A tryptophan, set in a loop beside a phenylalanine, marks the binder's site on the oxidoreductase molybdopterin-binding domain-containing protein from Halobacteriovorax. All structures and binding effects described here are computed, and none has been measured.

Target sequence: MKHLISIILLLFSINIYSINYSKQKVFIGGNVKAPKTYTIEEISKLPQSTADIHDPYSKNKKVRFQGILLADLFKIHANKNSKRIEIIAINDYKVTIDRSFIEKEKMLLAIKGDGSFLTVKEKGPARIVVPGKGELKEGKLAKEGVNWVWFVRSINFL

Starting minibinder, 63 residues: MSASRKPPSKQYEFLRDPRGARALVRFMRENGMTDEDEMREILAEFDPDGDFTDDEYMAIIRE

Predicted structure:
């Protein structure tokens, strides 16, 4: 009994002791009222939305992502004449996306998956997900997956 | 070359650049990651075509 309970607690302890990225920062800048840096924990206190997505980068595993809609970040931060957003990852991967596409596709800056803060292994701690029309096939990832930015470091309104 | 000949997504290309991989390792270390085998496993998960060997991952991690 005690040894089995200890083994089970050890297995759960491994999960509990995962690296916690909640103090990591995302910079918001560019054509904004004022630049601001959020921790992941602070992002969790902004308006939150969920999206159930088959993650094309996790073998189409269904994940309930949670975070803030990029459209809501526009409402909070961007000056009225801002039309685009630039998203930059910690590895310097970068995309520029029109506001209309962000709104149409309900693009999400995700910080949680299935109730837990995202890890680097899950392409977090902050990650763009794009609720799509379905699963992205292997040949489509090179073109249609470009806006799924991992390890987001900064977001600049243009 | 591996059996897959299709171009990878752009996100993978940036991690296959040693500069991108180093940035990710630095990021993990700054957040308290110390387990080098876990860092190697994470890098390998971002290299689906197996372009790096385990020794190449360890060289990046131990820089």
């Amino acid at each position: 009994m005690k040894h089995l309970i200890s083994i089970i607690l050890l297995l759960f302890s491994i999960n509990i002791y995962s690296i916690n990225y909640s103090k990591q920062k995302v910079f918001i800048g560019g054509n904004v009222k004022a630049p601001k840096t959020y921790t992941i924990e602070e992002i969790s206190k902004l308006p939150q939305s969920t999206a159930d997505i088959h993650d094309p980068y996790s073998k189409n595993k269904k994940v309930r992502f949670q975070g803030i809609l990029l459209a809501d970040l526009f409402k909070i931060h961007a000056n009225k004449n801002s039309k685009r957003i630039e998203i930059i990852a910690i590895n310097d991967y970068k995309v520029t996306i029109d506001r209309s596409f962000i709104e149409k596709e309900k693009m999400l800056l995700a910080i949680k998956g299935d109730g837990s803060f995202l890890t680097v292994k899950e392409k977090g701690p902050a990650r763009i997900v794009v609720p799509g029309k379905g699963e992205l096939k292997e040949g489509k990832l090179a073109k249609e997956g470009v806006n799924w930015v991992w390890f987001v470091r900064s977001i600049n309104f243009l | 070359m591996s059996a897959s000949r299709k171009p990878p997504s752009k996100q993978y290309e940036f991690l296959r650049d040693p500069r991108g991989a180093r940035a990710l390792v630095r990021f993990m270390r700054e957040n308290g990651m110390t387990d080098e085998d876990e860092m190697r496993e994470i890098l390998a998960e971002f290299d689906p075509d197996g372009d790096f060997t385990d020794d190449e991952y360890m060289a990046i991690i131990r820089e």

That tryptophan, target Trp150, initially meets binder Gln11, Tyr12 and Leu15 from helix 1 and Phe46 from helix 3. Binder helix 2 covers a largely nonpolar patch around target Ile90, Val120 and Pro125. Each variant is made from, and compared with, the best design so far, called the parent.

Variant p.Gln11Met + p.Leu24Tyr makes the modelled interaction far weaker. In the parent, Gln11 lies against target Tyr93 and Trp150 and hydrogen-bonds to target Tyr57 and the backbone of Gly145 and Trp148. Binder Leu24 rests on target Val120 and Phe151. The variant cannot be placed reliably on the target. Methionine cannot reproduce the amide's hydrogen bonds and tyrosine may crowd the leucine's space, so either could be responsible.

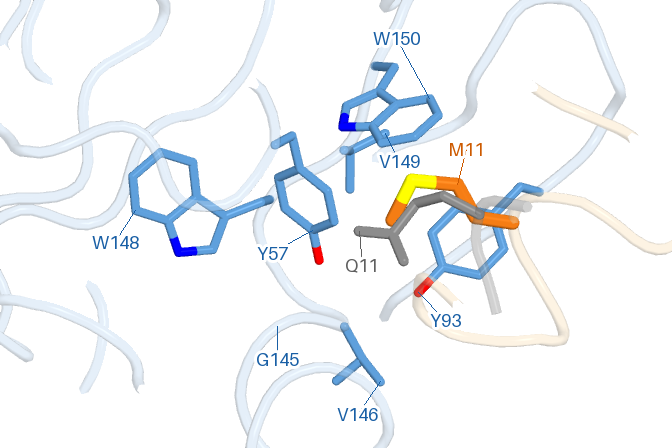
Close-up of p.Gln11Met, with the old side chain gray, the new one orange and target residues, including Tyr57, Tyr93 and Trp150, blue. In every panel, a dashed line is a polar contact in that particular model; the discussion ignores those that don't recur across predictions.

With p.Phe14Pro, the modelled interaction gets weaker. The phenylalanine in helix 1 covers target Asp92 and Tyr93, whereas proline makes no lasting contact, and binder Lys10 also loses target Tyr93. Removing the ring probably costs packing, and proline, which lacks a backbone NH, may also disturb the helix.

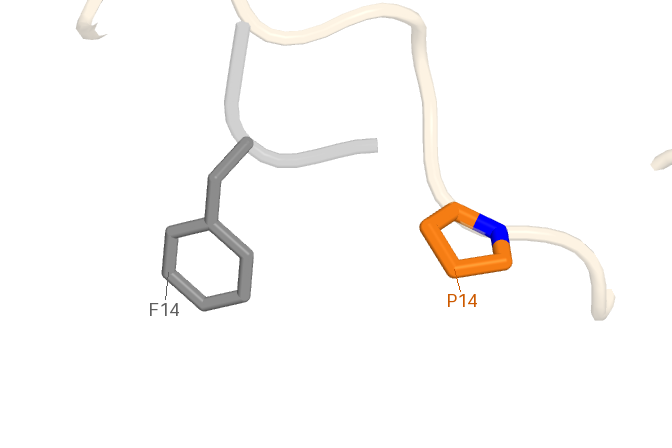
The p.Phe14Pro substitution, with the old binder overlaid on the new pose and no target residue near enough to draw.

Variant p.Lys10Pro + p.Asn31Leu strengthens the modelled interaction. At the start of helix 1, where proline is generally well tolerated, Pro10 keeps the lysine's contact with target Tyr93 and adds Ala142 and Val146. In helix 2, Leu31 gives up a hydrogen bond to target Gln24, stays against Tyr21 and Gln24, and reaches Pro125. Binder Ala23 and Leu24 also settle onto target Ile90. Both substitutions plausibly improve nonpolar packing, though their shares cannot be separated, and both are carried forward.

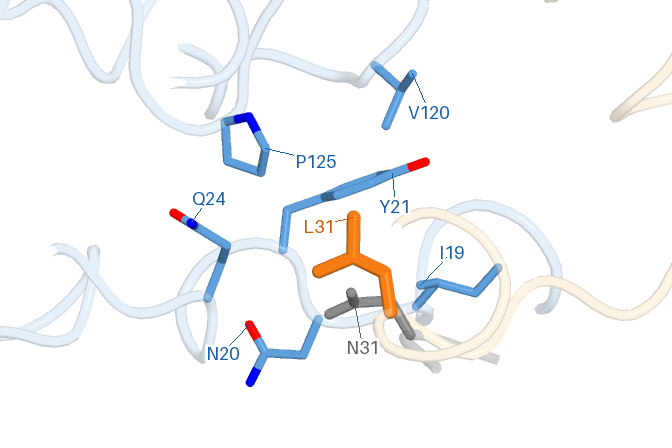
The p.Asn31Leu substitution beside target Tyr21, Gln24, Val120 and Pro125.

Introducing p.Phe27Tyr weakens the modelled interaction. This helix 2 ring still meets target Gln24, Ile90, Pro125 and Phe151 but loses Val120, and contacts made by binder Tyr12, Phe14 and Ala23 lapse. The only chemical difference is a hydroxyl, which suggests that this mostly hydrophobic patch accommodates a polar ring tip poorly.

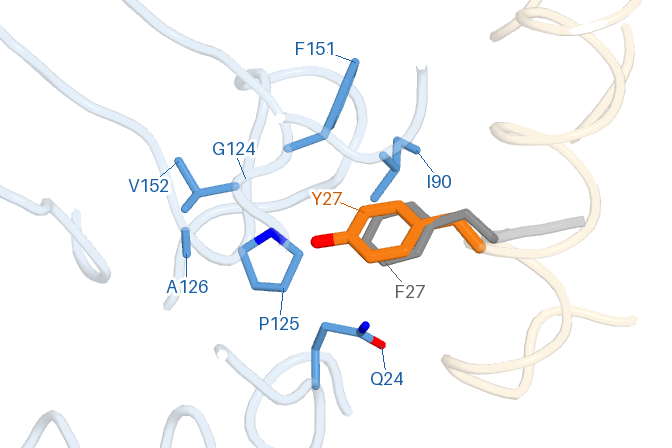
The p.Phe27Tyr substitution among target Gln24, Ile90, Pro125 and Phe151.

For p.Arg5Glu + p.Phe27Tyr, the modelled interaction is also weaker. In the binder's N-terminal loop, Arg5 has no stable partner, and Glu5 only grazes target Glu138, a like charge. Tyr27 again lacks the contact with target Val120. The tyrosine could account for the result, leaving the effect of the charge reversal unclear.

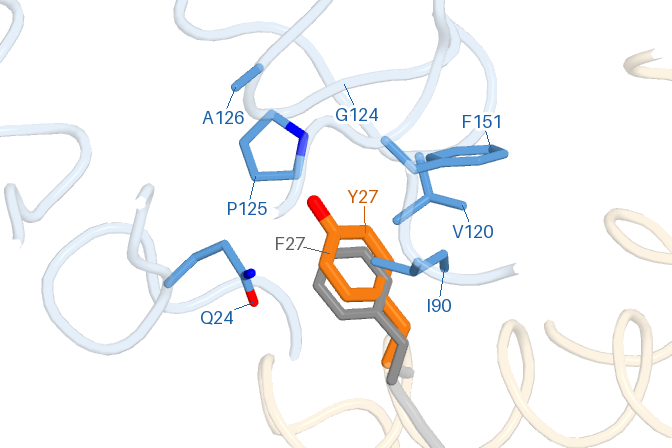
The p.Phe27Tyr substitution with target Gln24, Ile90, Val120 and Phe151.

Pairing p.Ser9Asp + p.Phe27Tyr gives a weaker modelled interaction. Loop residue Asp9, like the serine, only skims target Tyr57, Leu141 and Ala142. Tyr27 trades target Val120 for Gly124, while binder Phe14 leaves target Asp92 and Tyr93 for Phe151. The aspartate adds no evident contact to offset the tyrosine.

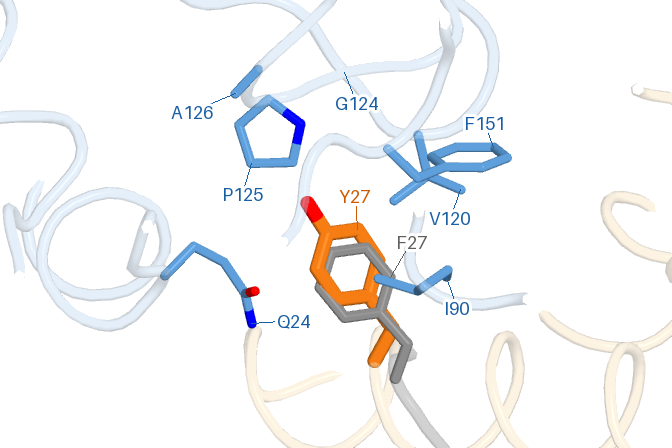
The p.Phe27Tyr substitution near target Val120, Gly124, Pro125 and Phe151.

Variant p.Phe14Gln + p.Phe27Tyr weakens the modelled interaction. Gln14 keeps target Tyr93 but loses Asp92, while Tyr27 retains all the phenylalanine's partners, including target Val120. Losing Val120 is thus not an inevitable effect of the tyrosine, and added polarity at either packed position may be the cost here.

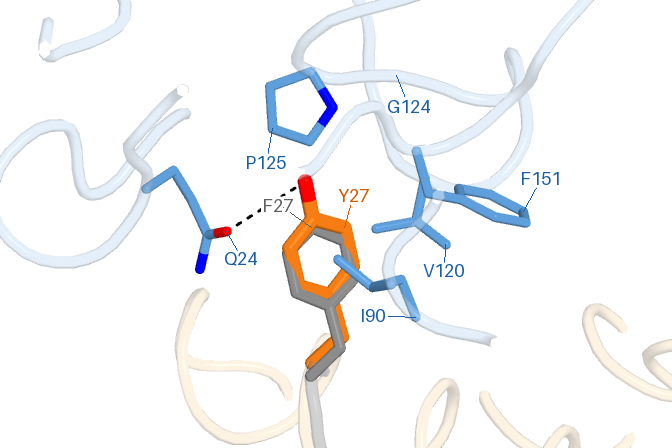
The p.Phe27Tyr substitution against target Ile90, Val120, Pro125 and Phe151.

Substitution p.Pro8Lys leaves the modelled interaction about the same. Either loop residue merely brushes target Ala142, consistent with a peripheral position. The hydrogen bond from binder Gln11 to target Tyr57 disappears without an evident penalty. The parent keeps Pro8.

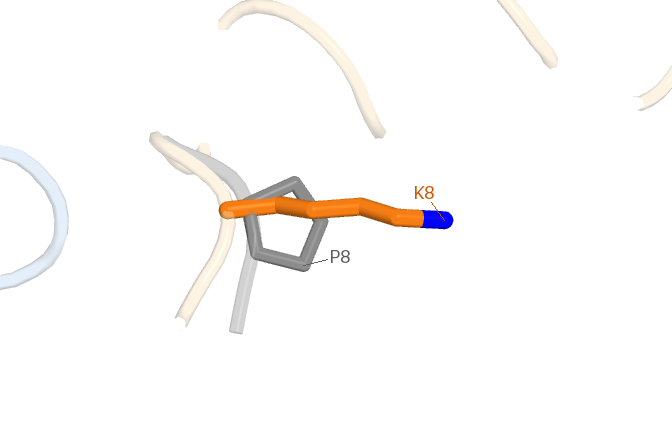
The p.Pro8Lys substitution, with no target residue close enough to show.

With p.Glu45Ile, the modelled interaction is essentially unchanged. The helix 3 glutamate makes only glancing contact with target Lys121, and isoleucine sits more fully against it. Added packing may be offset by the loss of a complementary charge. Glu45 is retained.

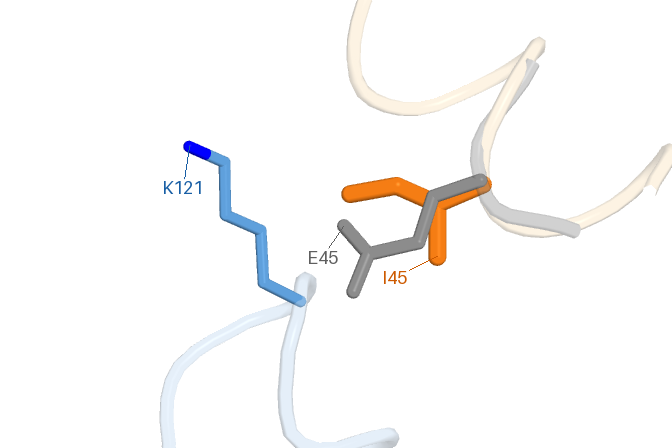
The p.Glu45Ile substitution next to target Lys121.

In p.Lys6Gly + p.Gln11Leu, the modelled interaction gets weaker. Gly6 loses the lysine's faint contact with target Gly139. Leu11 keeps only target Trp150, losing Tyr93 and all the glutamine's hydrogen bonds. The binder shifts, and its Pro10 moves from target Ala142 and Val146 to Trp150. The missing amide is the likelier cause, although it is not tested alone.

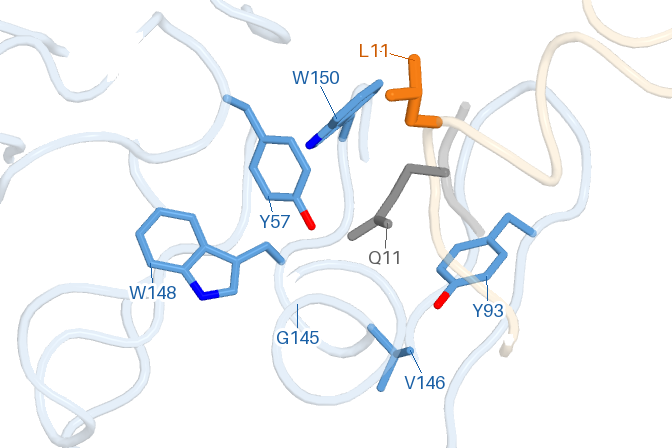
The p.Gln11Leu substitution among target Tyr57, Tyr93, Gly145, Trp148 and Trp150.

Variant p.Gln11Ile + p.Phe27Asp yields a far weaker modelled interaction. No dependable bound arrangement emerges, so new contacts cannot be assigned. Isoleucine cannot supply the glutamine's hydrogen bonds, and aspartate puts a charge in place of the ring that covers target Ile90, Val120 and Phe151. Helices 1 and 2 probably lose their anchors together.

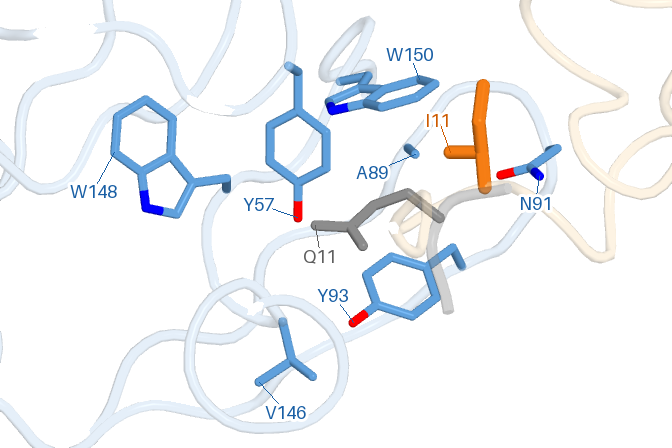
The p.Gln11Ile substitution with target Tyr57, Tyr93, Trp148 and Trp150.

With p.Pro7Ala + p.Phe14Met, the modelled interaction gets stronger. Ala7 gives up the proline's marginal contact with target Ala142, and Met14 keeps target Tyr93 while losing Asp92. The contacts do not explain the gain. Flexible methionine may fit the target strand more comfortably, or alanine may relax the binder's loop. Both substitutions enter the parent.

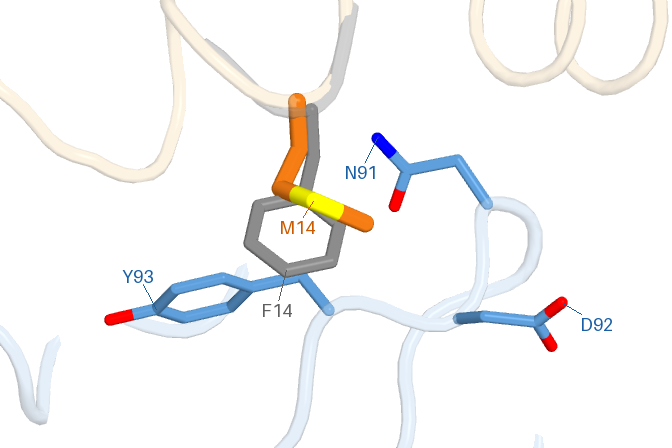
The p.Phe14Met substitution beside target Asn91, Asp92 and Tyr93.

Combining p.Arg5Glu + p.Ser9Asp weakens the modelled interaction. Binder position 5 stays free of the target. Asp9 forms a hydrogen bond to target Tyr57, which the serine only skims, while binder Gln11 loses its bond to that tyrosine and gains one to the backbone of target Trp150. The rearranged bonding or the added negative charge could be at fault.

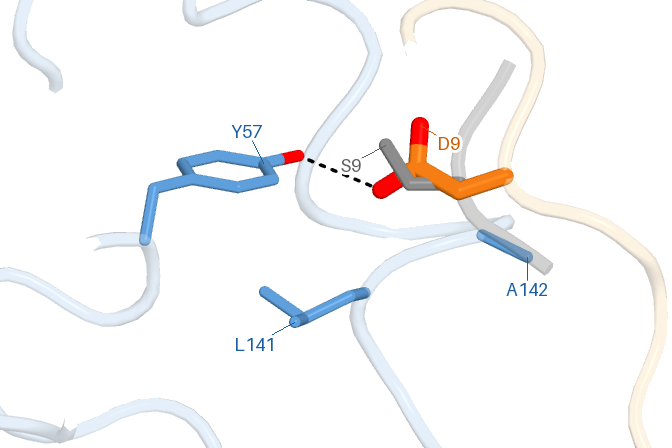
The p.Ser9Asp substitution near target Tyr57, Leu141 and Ala142.

Variant p.Ser9Asp + p.Met14Gln likewise has a weaker modelled interaction. Asp9 again replaces Gln11 as the partner of target Tyr57. Gln14 stays against target Tyr93, as methionine does, and adds a hydrogen bond to its backbone. New hydrogen bonds need not bring a net gain, perhaps because polar groups must shed water to form them.

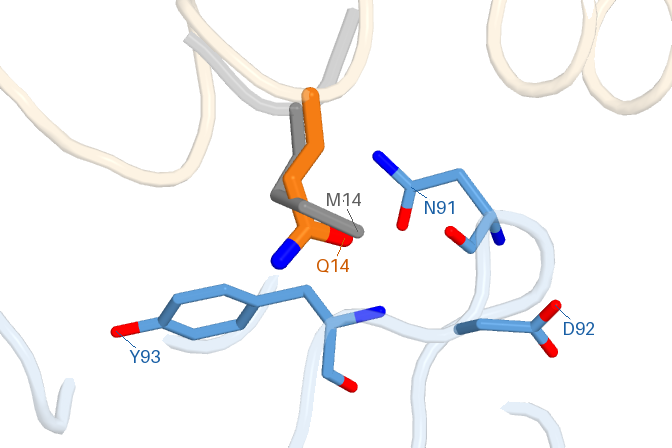
The p.Met14Gln substitution alongside target Asn91, Asp92 and Tyr93.

Substitution p.Tyr57Arg, in the binder's helix 4, makes the modelled interaction stronger. This position, distinct from target Tyr57, has no persistent contact with the target before or after. Elsewhere, binder Pro8 gains target Ala142 and Met14 gains target Asp92, while binder Leu15 loses target Trp150. The effect appears indirect, possibly through charge or the binder's fold. Arg57 is carried forward.

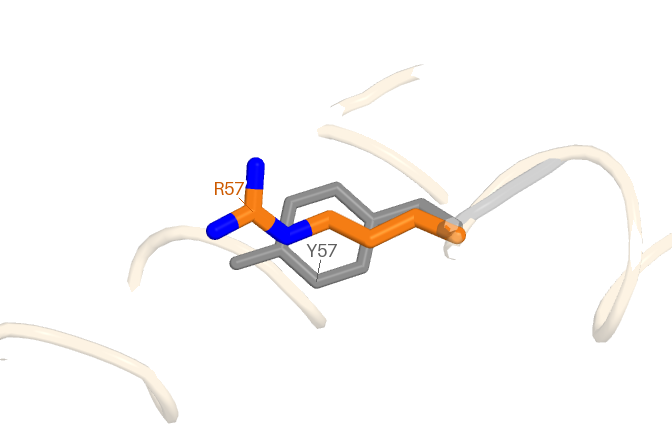
The binder's p.Tyr57Arg substitution, with no target residue within drawing range.

With p.Pro10Leu, the modelled interaction becomes weaker. Leucine keeps target Tyr93 but loses Ala142 and Val146, and binder Pro8 also parts from Ala142. Like the original lysine, leucine reaches only the tyrosine, suggesting that proline's compact ring and constrained backbone matter more here than hydrophobicity alone.

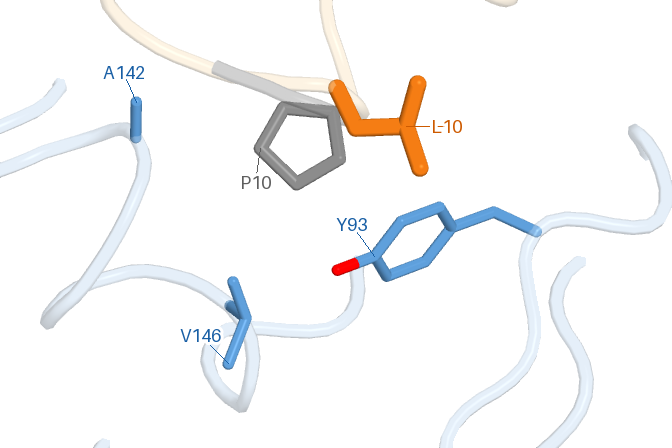
The p.Pro10Leu substitution facing target Tyr93, Ala142 and Val146.

Variant p.Arg5Glu + p.Met14Gln weakens the modelled interaction. Neither residue at binder position 5 engages the target. Met14 in this parent spans target Asn91, Asp92 and Tyr93, whereas Gln14 meets only Tyr93. Reduced coverage of that stretch is a plausible cause, though the charge reversal may contribute.

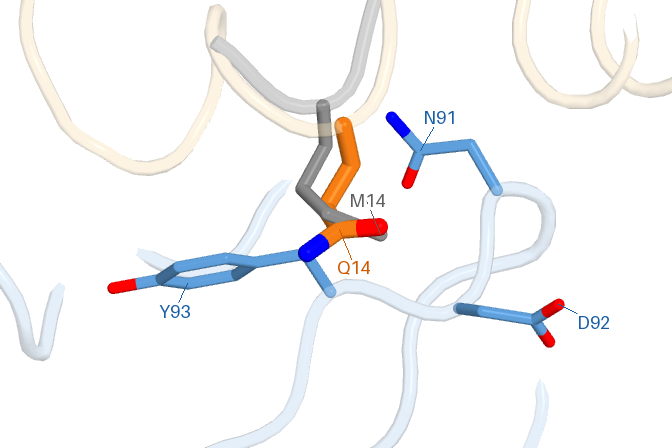
The p.Met14Gln substitution with target Asn91, Asp92 and Tyr93.

The best design overall carries p.Pro7Ala + p.Lys10Pro + p.Phe14Met + p.Asn31Leu + p.Tyr57Arg. Its modelled interaction is far stronger than that of the starting design, and its interface is predicted with confidence.

Final sequence: MSASRKAPSPQYEMLRDPRGARALVRFMRELGMTDEDEMREILAEFDPDGDFTDDERMAIIRE

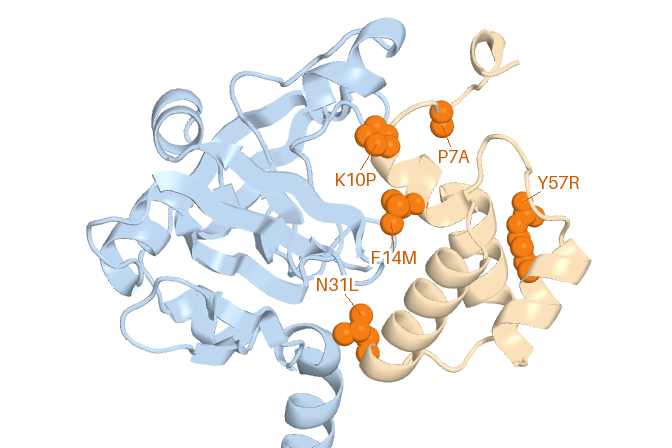
The whole final complex, with the target pale blue, the binder pale orange and the side chains that differ from the start as orange spheres.

Against this target, the predictions favor a polar anchor surrounded by close nonpolar packing. In helix 1, that means glutamine at position 11, hydrogen-bonded to target Tyr57 and the backbone of Gly145 and Trp148, and proline at 10 against target Tyr93, Ala142 and Val146. Binder position 14 suits a sizeable nonpolar side chain over target Tyr93. In helix 2, they favor phenylalanine at 27 on the target's Ile90, Val120, Pro125 and Phe151 patch, with leucine at 31 beside it. Support for Met14 and Leu31 comes only from paired substitutions. Binder Tyr12 and Phe46, never varied, cover target Trp150. Binder Glu45 forms a salt bridge with target Lys121 in the final model, although isoleucine does about as well in an earlier parent, and arginine is preferred to tyrosine at binder position 57, away from the interface.

The predictions disfavor proline at 14, leucine at 10 and tyrosine at 27. On the evidence of combined substitutions, they also argue against nonpolar replacements for Gln11, aspartate at 27, glutamine at 14, tyrosine at 24 and acidic residues at 5 and 9.